Client: The target is a secreted protein from Streptomycetaceae, or possibly one domain of it: MRRTERTLAVTALTACALIGVATGPAAASGDVLLPHPGPEGLVWVEEWTGDGGVASGGAWEKLPTVLTVACEGGGDVRVTMSQESEVAAFTVDCPAGEAAVGSVTMDPGVVRSGSFVIGVDASADTIRWALTVTQPES

The starting design is a 64-residue minibinder: SNREKLEELLEFYEENGYMKEDGFKFRLLYFRDRKTGLIISAPPEEPDYIDEDKYEFIAVIVTN

Where do they meet?

Consultant: The binder's third strand pairs with the target's backbone along Gly53 to Gly57. Its first helix lies against target Ala55, Gln83 and Val117, while its first two strands reach the stretch from target His36 to Trp48. All structures and binding effects here are inferred by computation, not observed.

Client: Each candidate is compared with the best design so far, the parent. What about lysine in place of Leu28?

Consultant: Leu28, on the first strand, has no lasting contact with the target. The substitution is predicted to boost binding and is kept. Lys28 forms a salt bridge with target Glu46 and rests against Trp48, so its charged tip and long stem probably both help.

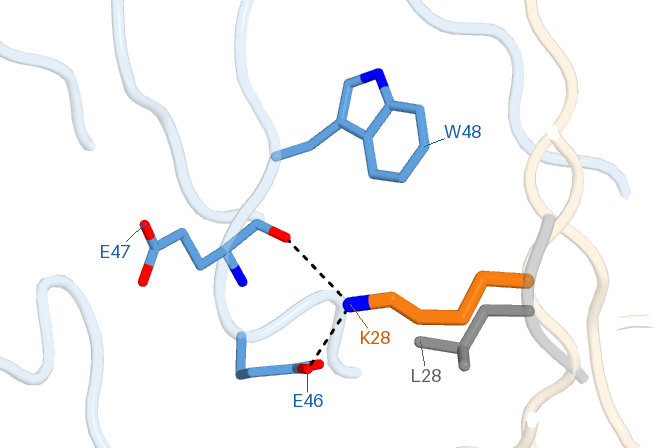
Lysine in place of binder Leu28, with the old side chain gray, the new one orange, and target Glu46, Glu47 and Trp48 blue. These views use one predicted model apiece and draw its polar contacts as dashes; the text counts only contacts that most of the models share.

Client: And valine in place of Gly37?

Consultant: This second-strand glycine only grazes target Gly38 and Pro39. Computed binding goes down sharply, so glycine stays. The candidate cannot be placed reliably on the target; the position may need glycine's small size or backbone freedom.

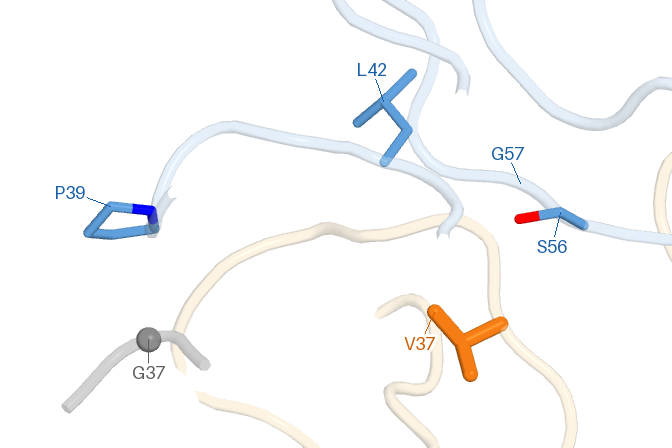
Valine in place of binder Gly37, overlaid on the parent's pose, with target Pro39, Leu42, Ser56 and Gly57.

Client: What does leucine in place of Ile61 do?

Consultant: Ile61, on the third strand, touches target Val45, Trp48, Val54 and Trp129. Predicted affinity increases, making this the new parent. Leu61 keeps steady contact only with Trp48, so the contacts don't explain the gain, though its shape may suit this hydrophobic patch better.

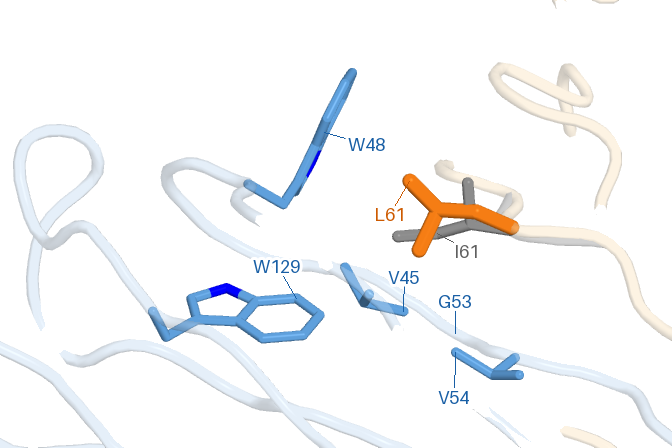
Leucine in place of binder Ile61, with target Val45, Trp48, Val54 and Trp129.

Client: How about methionine in place of Ile39?

Consultant: From the second strand, Ile39 hydrogen-bonds through its backbone to target His36 and lies against that residue, Gly41, Val43 and Trp44. The candidate comes out behind in the prediction and is dropped. Methionine retains those contacts and adds target Pro37 and Leu42, but its flexible chain may cost more to hold still.

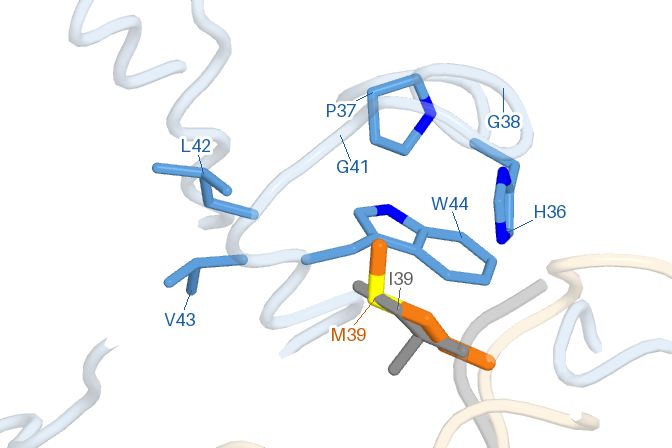
Methionine in place of binder Ile39, with the parent overlaid on the new pose, near target His36, Pro37, Leu42, Val43 and Trp44.

Client: Valine in place of Phe26?

Consultant: Phe26, on the first strand, makes no regular target contact. Computed binding goes up, and valine is carried forward. It doesn't engage the target either, although binder Val60 regains contact with target Ala55. The effect is presumably indirect, perhaps through the binder's own packing.

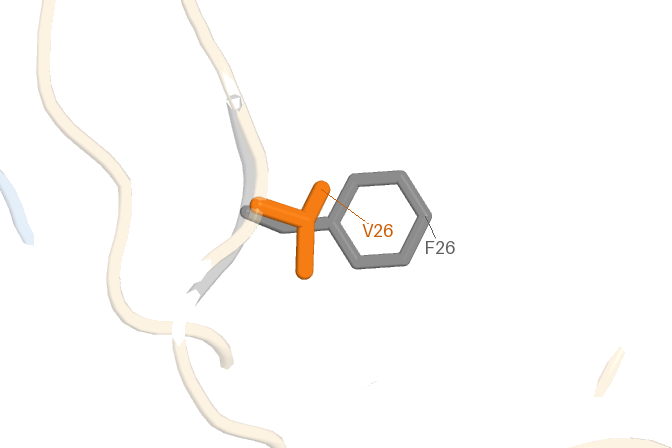
Valine in place of binder Phe26, with no target residue near enough to show.

Client: What happens with arginine in place of Lys28?

Consultant: Lys28 has its salt bridge to target Glu46 and its contact with Trp48. Predicted affinity is about the same, so lysine remains. Arginine still leans on Trp48 but trades the bridge for a hydrogen bond to the backbone of target Glu47, apparently an even exchange.

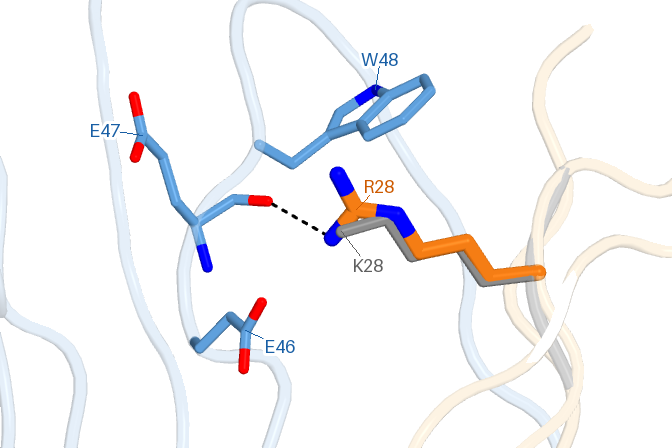
Arginine in place of binder Lys28, with target Glu46, Glu47 and Trp48.

Client: And threonine in place of Leu61?

Consultant: In this parent, Leu61 rests on target Trp48. Threonine is predicted to diminish binding greatly and is rejected. It touches target Val45 and Trp48, but binder Lys28 and Thr63 both lose hold of Trp48. A short, polar side chain probably serves this greasy patch poorly, and new hydrogen bonds from binder Tyr18 don't compensate.

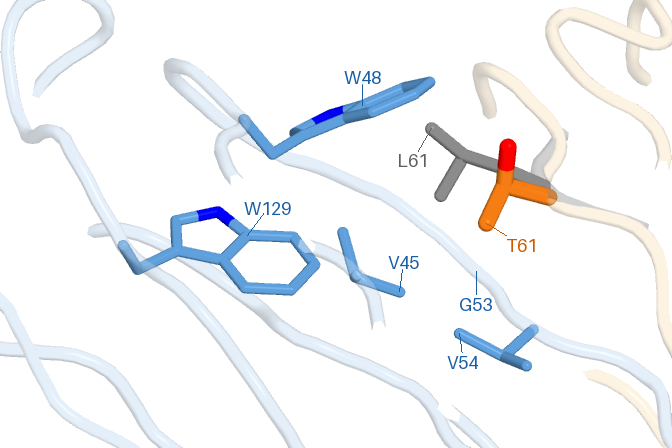
Threonine in place of binder Leu61, with target Val45, Trp48, Val54 and Trp129.

Client: What about leucine in place of Ile39?

Consultant: Ile39 sits against target His36, Gly41, Val43 and Trp44. Computed binding holds roughly level, and the parent stands. Leucine keeps the backbone bond to His36 while its packing shifts from that residue to target Leu42. Either branched hydrophobic side chain seems to serve.

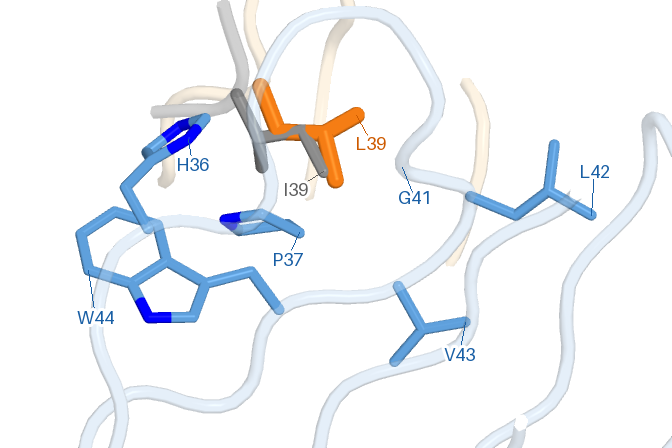
Leucine in place of binder Ile39, with target His36, Gly41, Leu42, Val43 and Trp44.

Client: Serine in place of Phe12?

Consultant: Phe12, on the first helix, covers target Gln83, Ser115, Phe116 and Val117. This candidate comes out ahead in the prediction and becomes the parent. Serine only brushes Ser115 and Val117, so added contact is not the reason. Possibly the bulky ring fits this partly polar surface awkwardly.

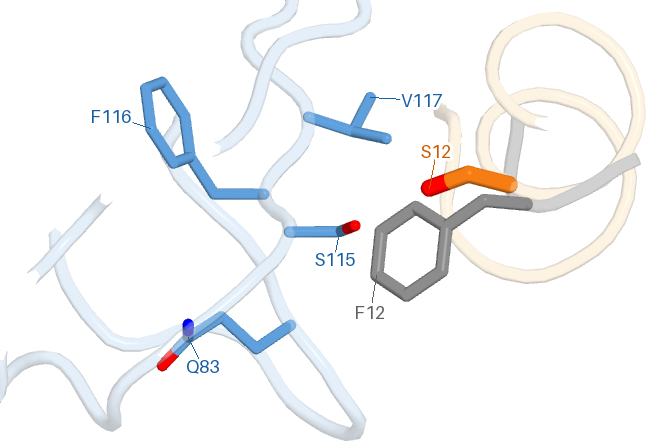
Serine in place of binder Phe12, with target Gln83, Ser115, Phe116 and Val117.

Client: How does tyrosine in place of Gly17 fare?

Consultant: This loop glycine scarcely reaches target Val117. Predicted affinity hardly moves, so glycine is retained. Tyrosine lies against target Val117 and Gly119 and hydrogen-bonds to Asp121, but binder Leu38 loses contact with target Gly38 and Pro39, which may offset that.

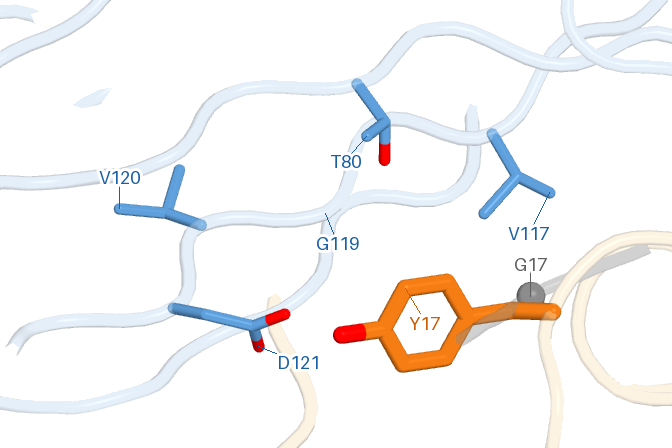
Tyrosine in place of binder Gly17, with target Val117, Gly119 and Asp121.

Client: And isoleucine in place of Ala59?

Consultant: Ala59, on the third strand, sits against target Ser56. Predicted affinity decreases steeply, and alanine stays. No dependable arrangement of the complex emerges; a larger side chain may hold the paired strands apart.

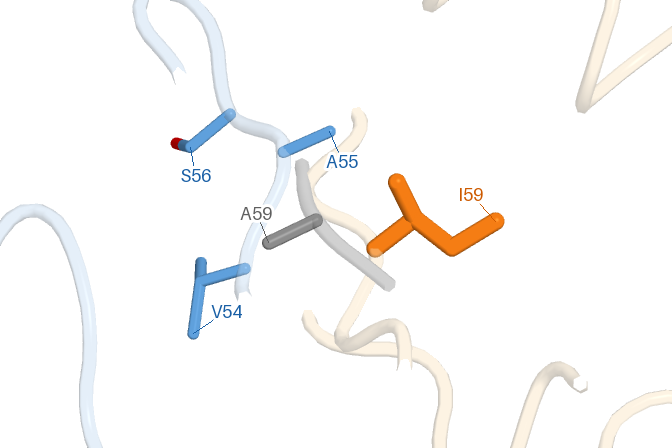
Isoleucine in place of binder Ala59, with target Val54, Ala55 and Ser56.

Client: What about isoleucine in place of Pro47?

Consultant: Pro47, in the binder's second helix, has no persistent target contact. The substitution is predicted to boost binding and joins the parent. Ile47 has none either, though binder Leu61 now reaches target Val45. Replacing proline might steady the helix, but the contacts give no clear explanation.

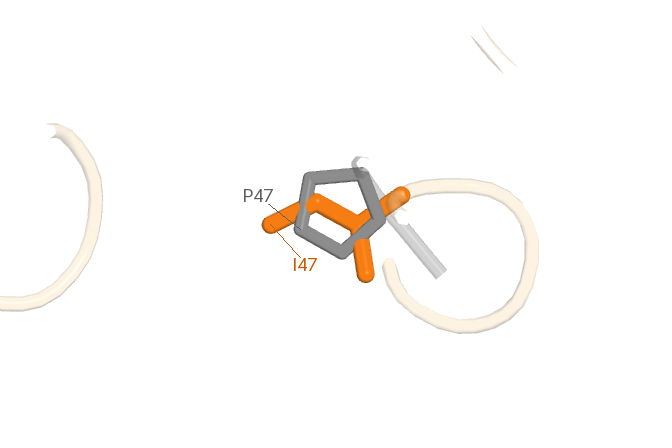
Isoleucine in place of binder Pro47, with no target residue close enough to draw.

Client: Lysine in place of Arg27?

Consultant: Arg27, on the first strand, lies against target Trp48. Computed binding is essentially unchanged, so arginine stays. Lysine makes the same contact, suggesting that either long side chain can cover the ring.

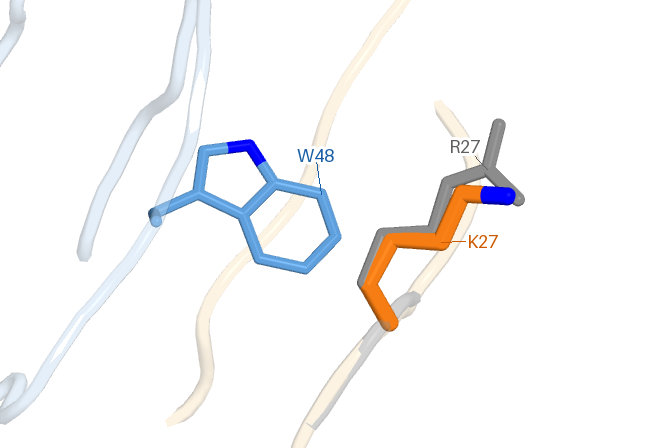
Lysine in place of binder Arg27, with target Trp48.

Client: What does histidine in place of Leu61 do?

Consultant: Leu61 now touches target Val45, Trp48 and Trp129. The candidate comes out far behind in the prediction and is discarded. Histidine keeps Val45 and Trp48 but misses Trp129, and binder Lys28 slips off Trp48. As with threonine, polarity in a hydrophobic patch is the likely problem.

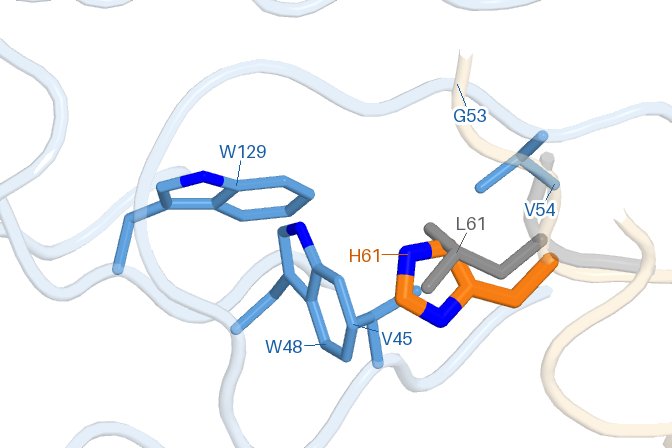
Histidine in place of binder Leu61, with target Val45, Trp48, Val54 and Trp129.

Client: And arginine in place of Met19?

Consultant: Met19, in a loop, contacts target Gly52. Predicted affinity stays about level, and methionine remains. Arginine finds no steady partner on the target, so that contact probably contributes little.

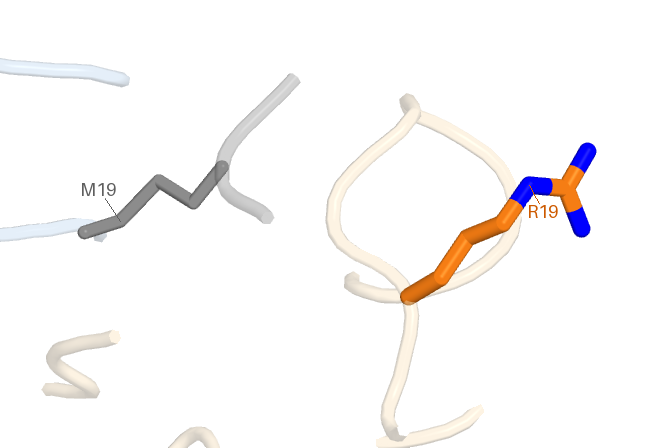
Arginine in place of binder Met19, with the parent overlaid on the new pose and no target residue near enough to show.

Client: Histidine in place of Tyr18?

Consultant: Tyr18, in the same loop, rests on target Thr80. The prediction is roughly a tie, leaving tyrosine in place. Histidine only skims Thr80, which suggests this contact is also dispensable.

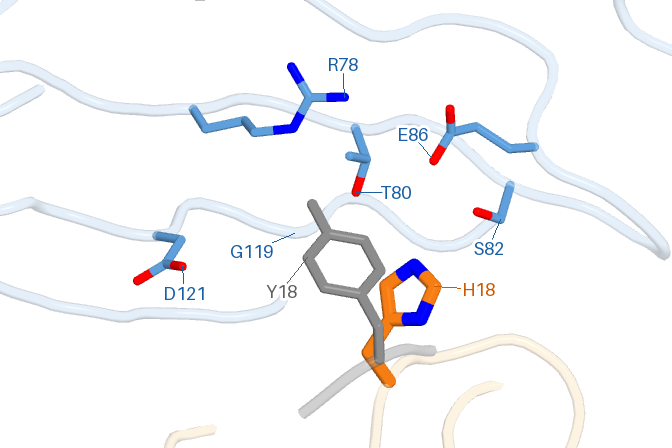
Histidine in place of binder Tyr18, with target Arg78, Thr80, Ser82 and Asp121.

Client: How about arginine in place of Leu38?

Consultant: Leu38, on the second strand, leans on target His36. Computed binding barely changes, so leucine is kept. Arginine also touches His36, presumably with its hydrocarbon stem standing in for leucine, although binder Ile39 no longer packs against that histidine.

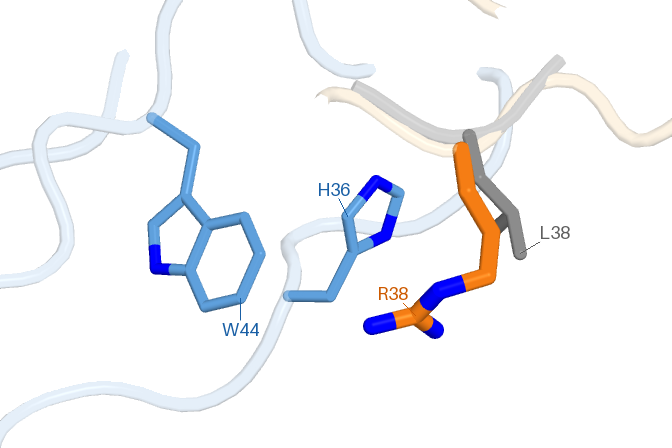
Arginine in place of binder Leu38, with target His36 and Trp44.

Client: Which design is best overall?

Consultant: The one carrying Ser12, Val26, Lys28, Ile47 and Leu61. It comes out far ahead of the start in the prediction, and its interface is modelled with confidence: SNREKLEELLESYEENGYMKEDGFKVRKLYFRDRKTGLIISAPPEEIDYIDEDKYEFIAVLVTN

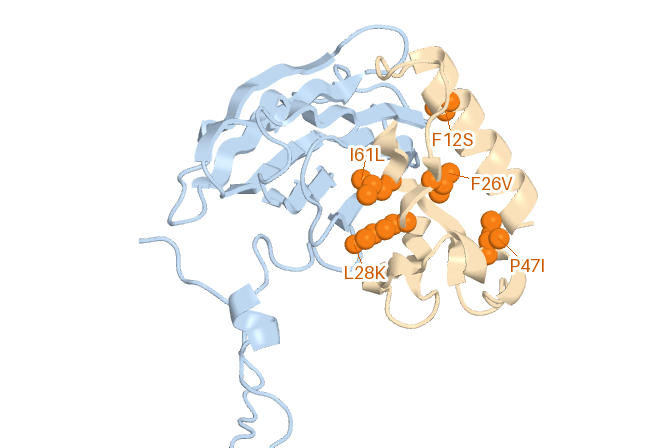
The whole final complex, with the target pale blue, the binder pale orange, and side chains that differ from the start as orange spheres.

Client: So what does this target want from a binder?

Consultant: The predictions favor a third strand that pairs with the target's backbone at Gly53 and Ala55, with a hydrophobic side chain at binder position 61, leucine best among those tried, facing target Val45, Trp48 and Trp129. They favor lysine or arginine at binder positions 27 and 28 against target Trp48, with position 28 also reaching Glu46 or Glu47. At binder position 39, isoleucine or leucine suits target Val43 and Trp44 better than methionine, and at position 12, small serine is preferred to phenylalanine. Binder Val26 and Ile47 appear to help indirectly.

The predictions disfavor polar residues at binder position 61, and bulky, branched replacements for Gly37 or Ala59. The substitutions in the binder's loop at positions 17 to 19 make little difference, and touching more of the target does not by itself raise predicted affinity.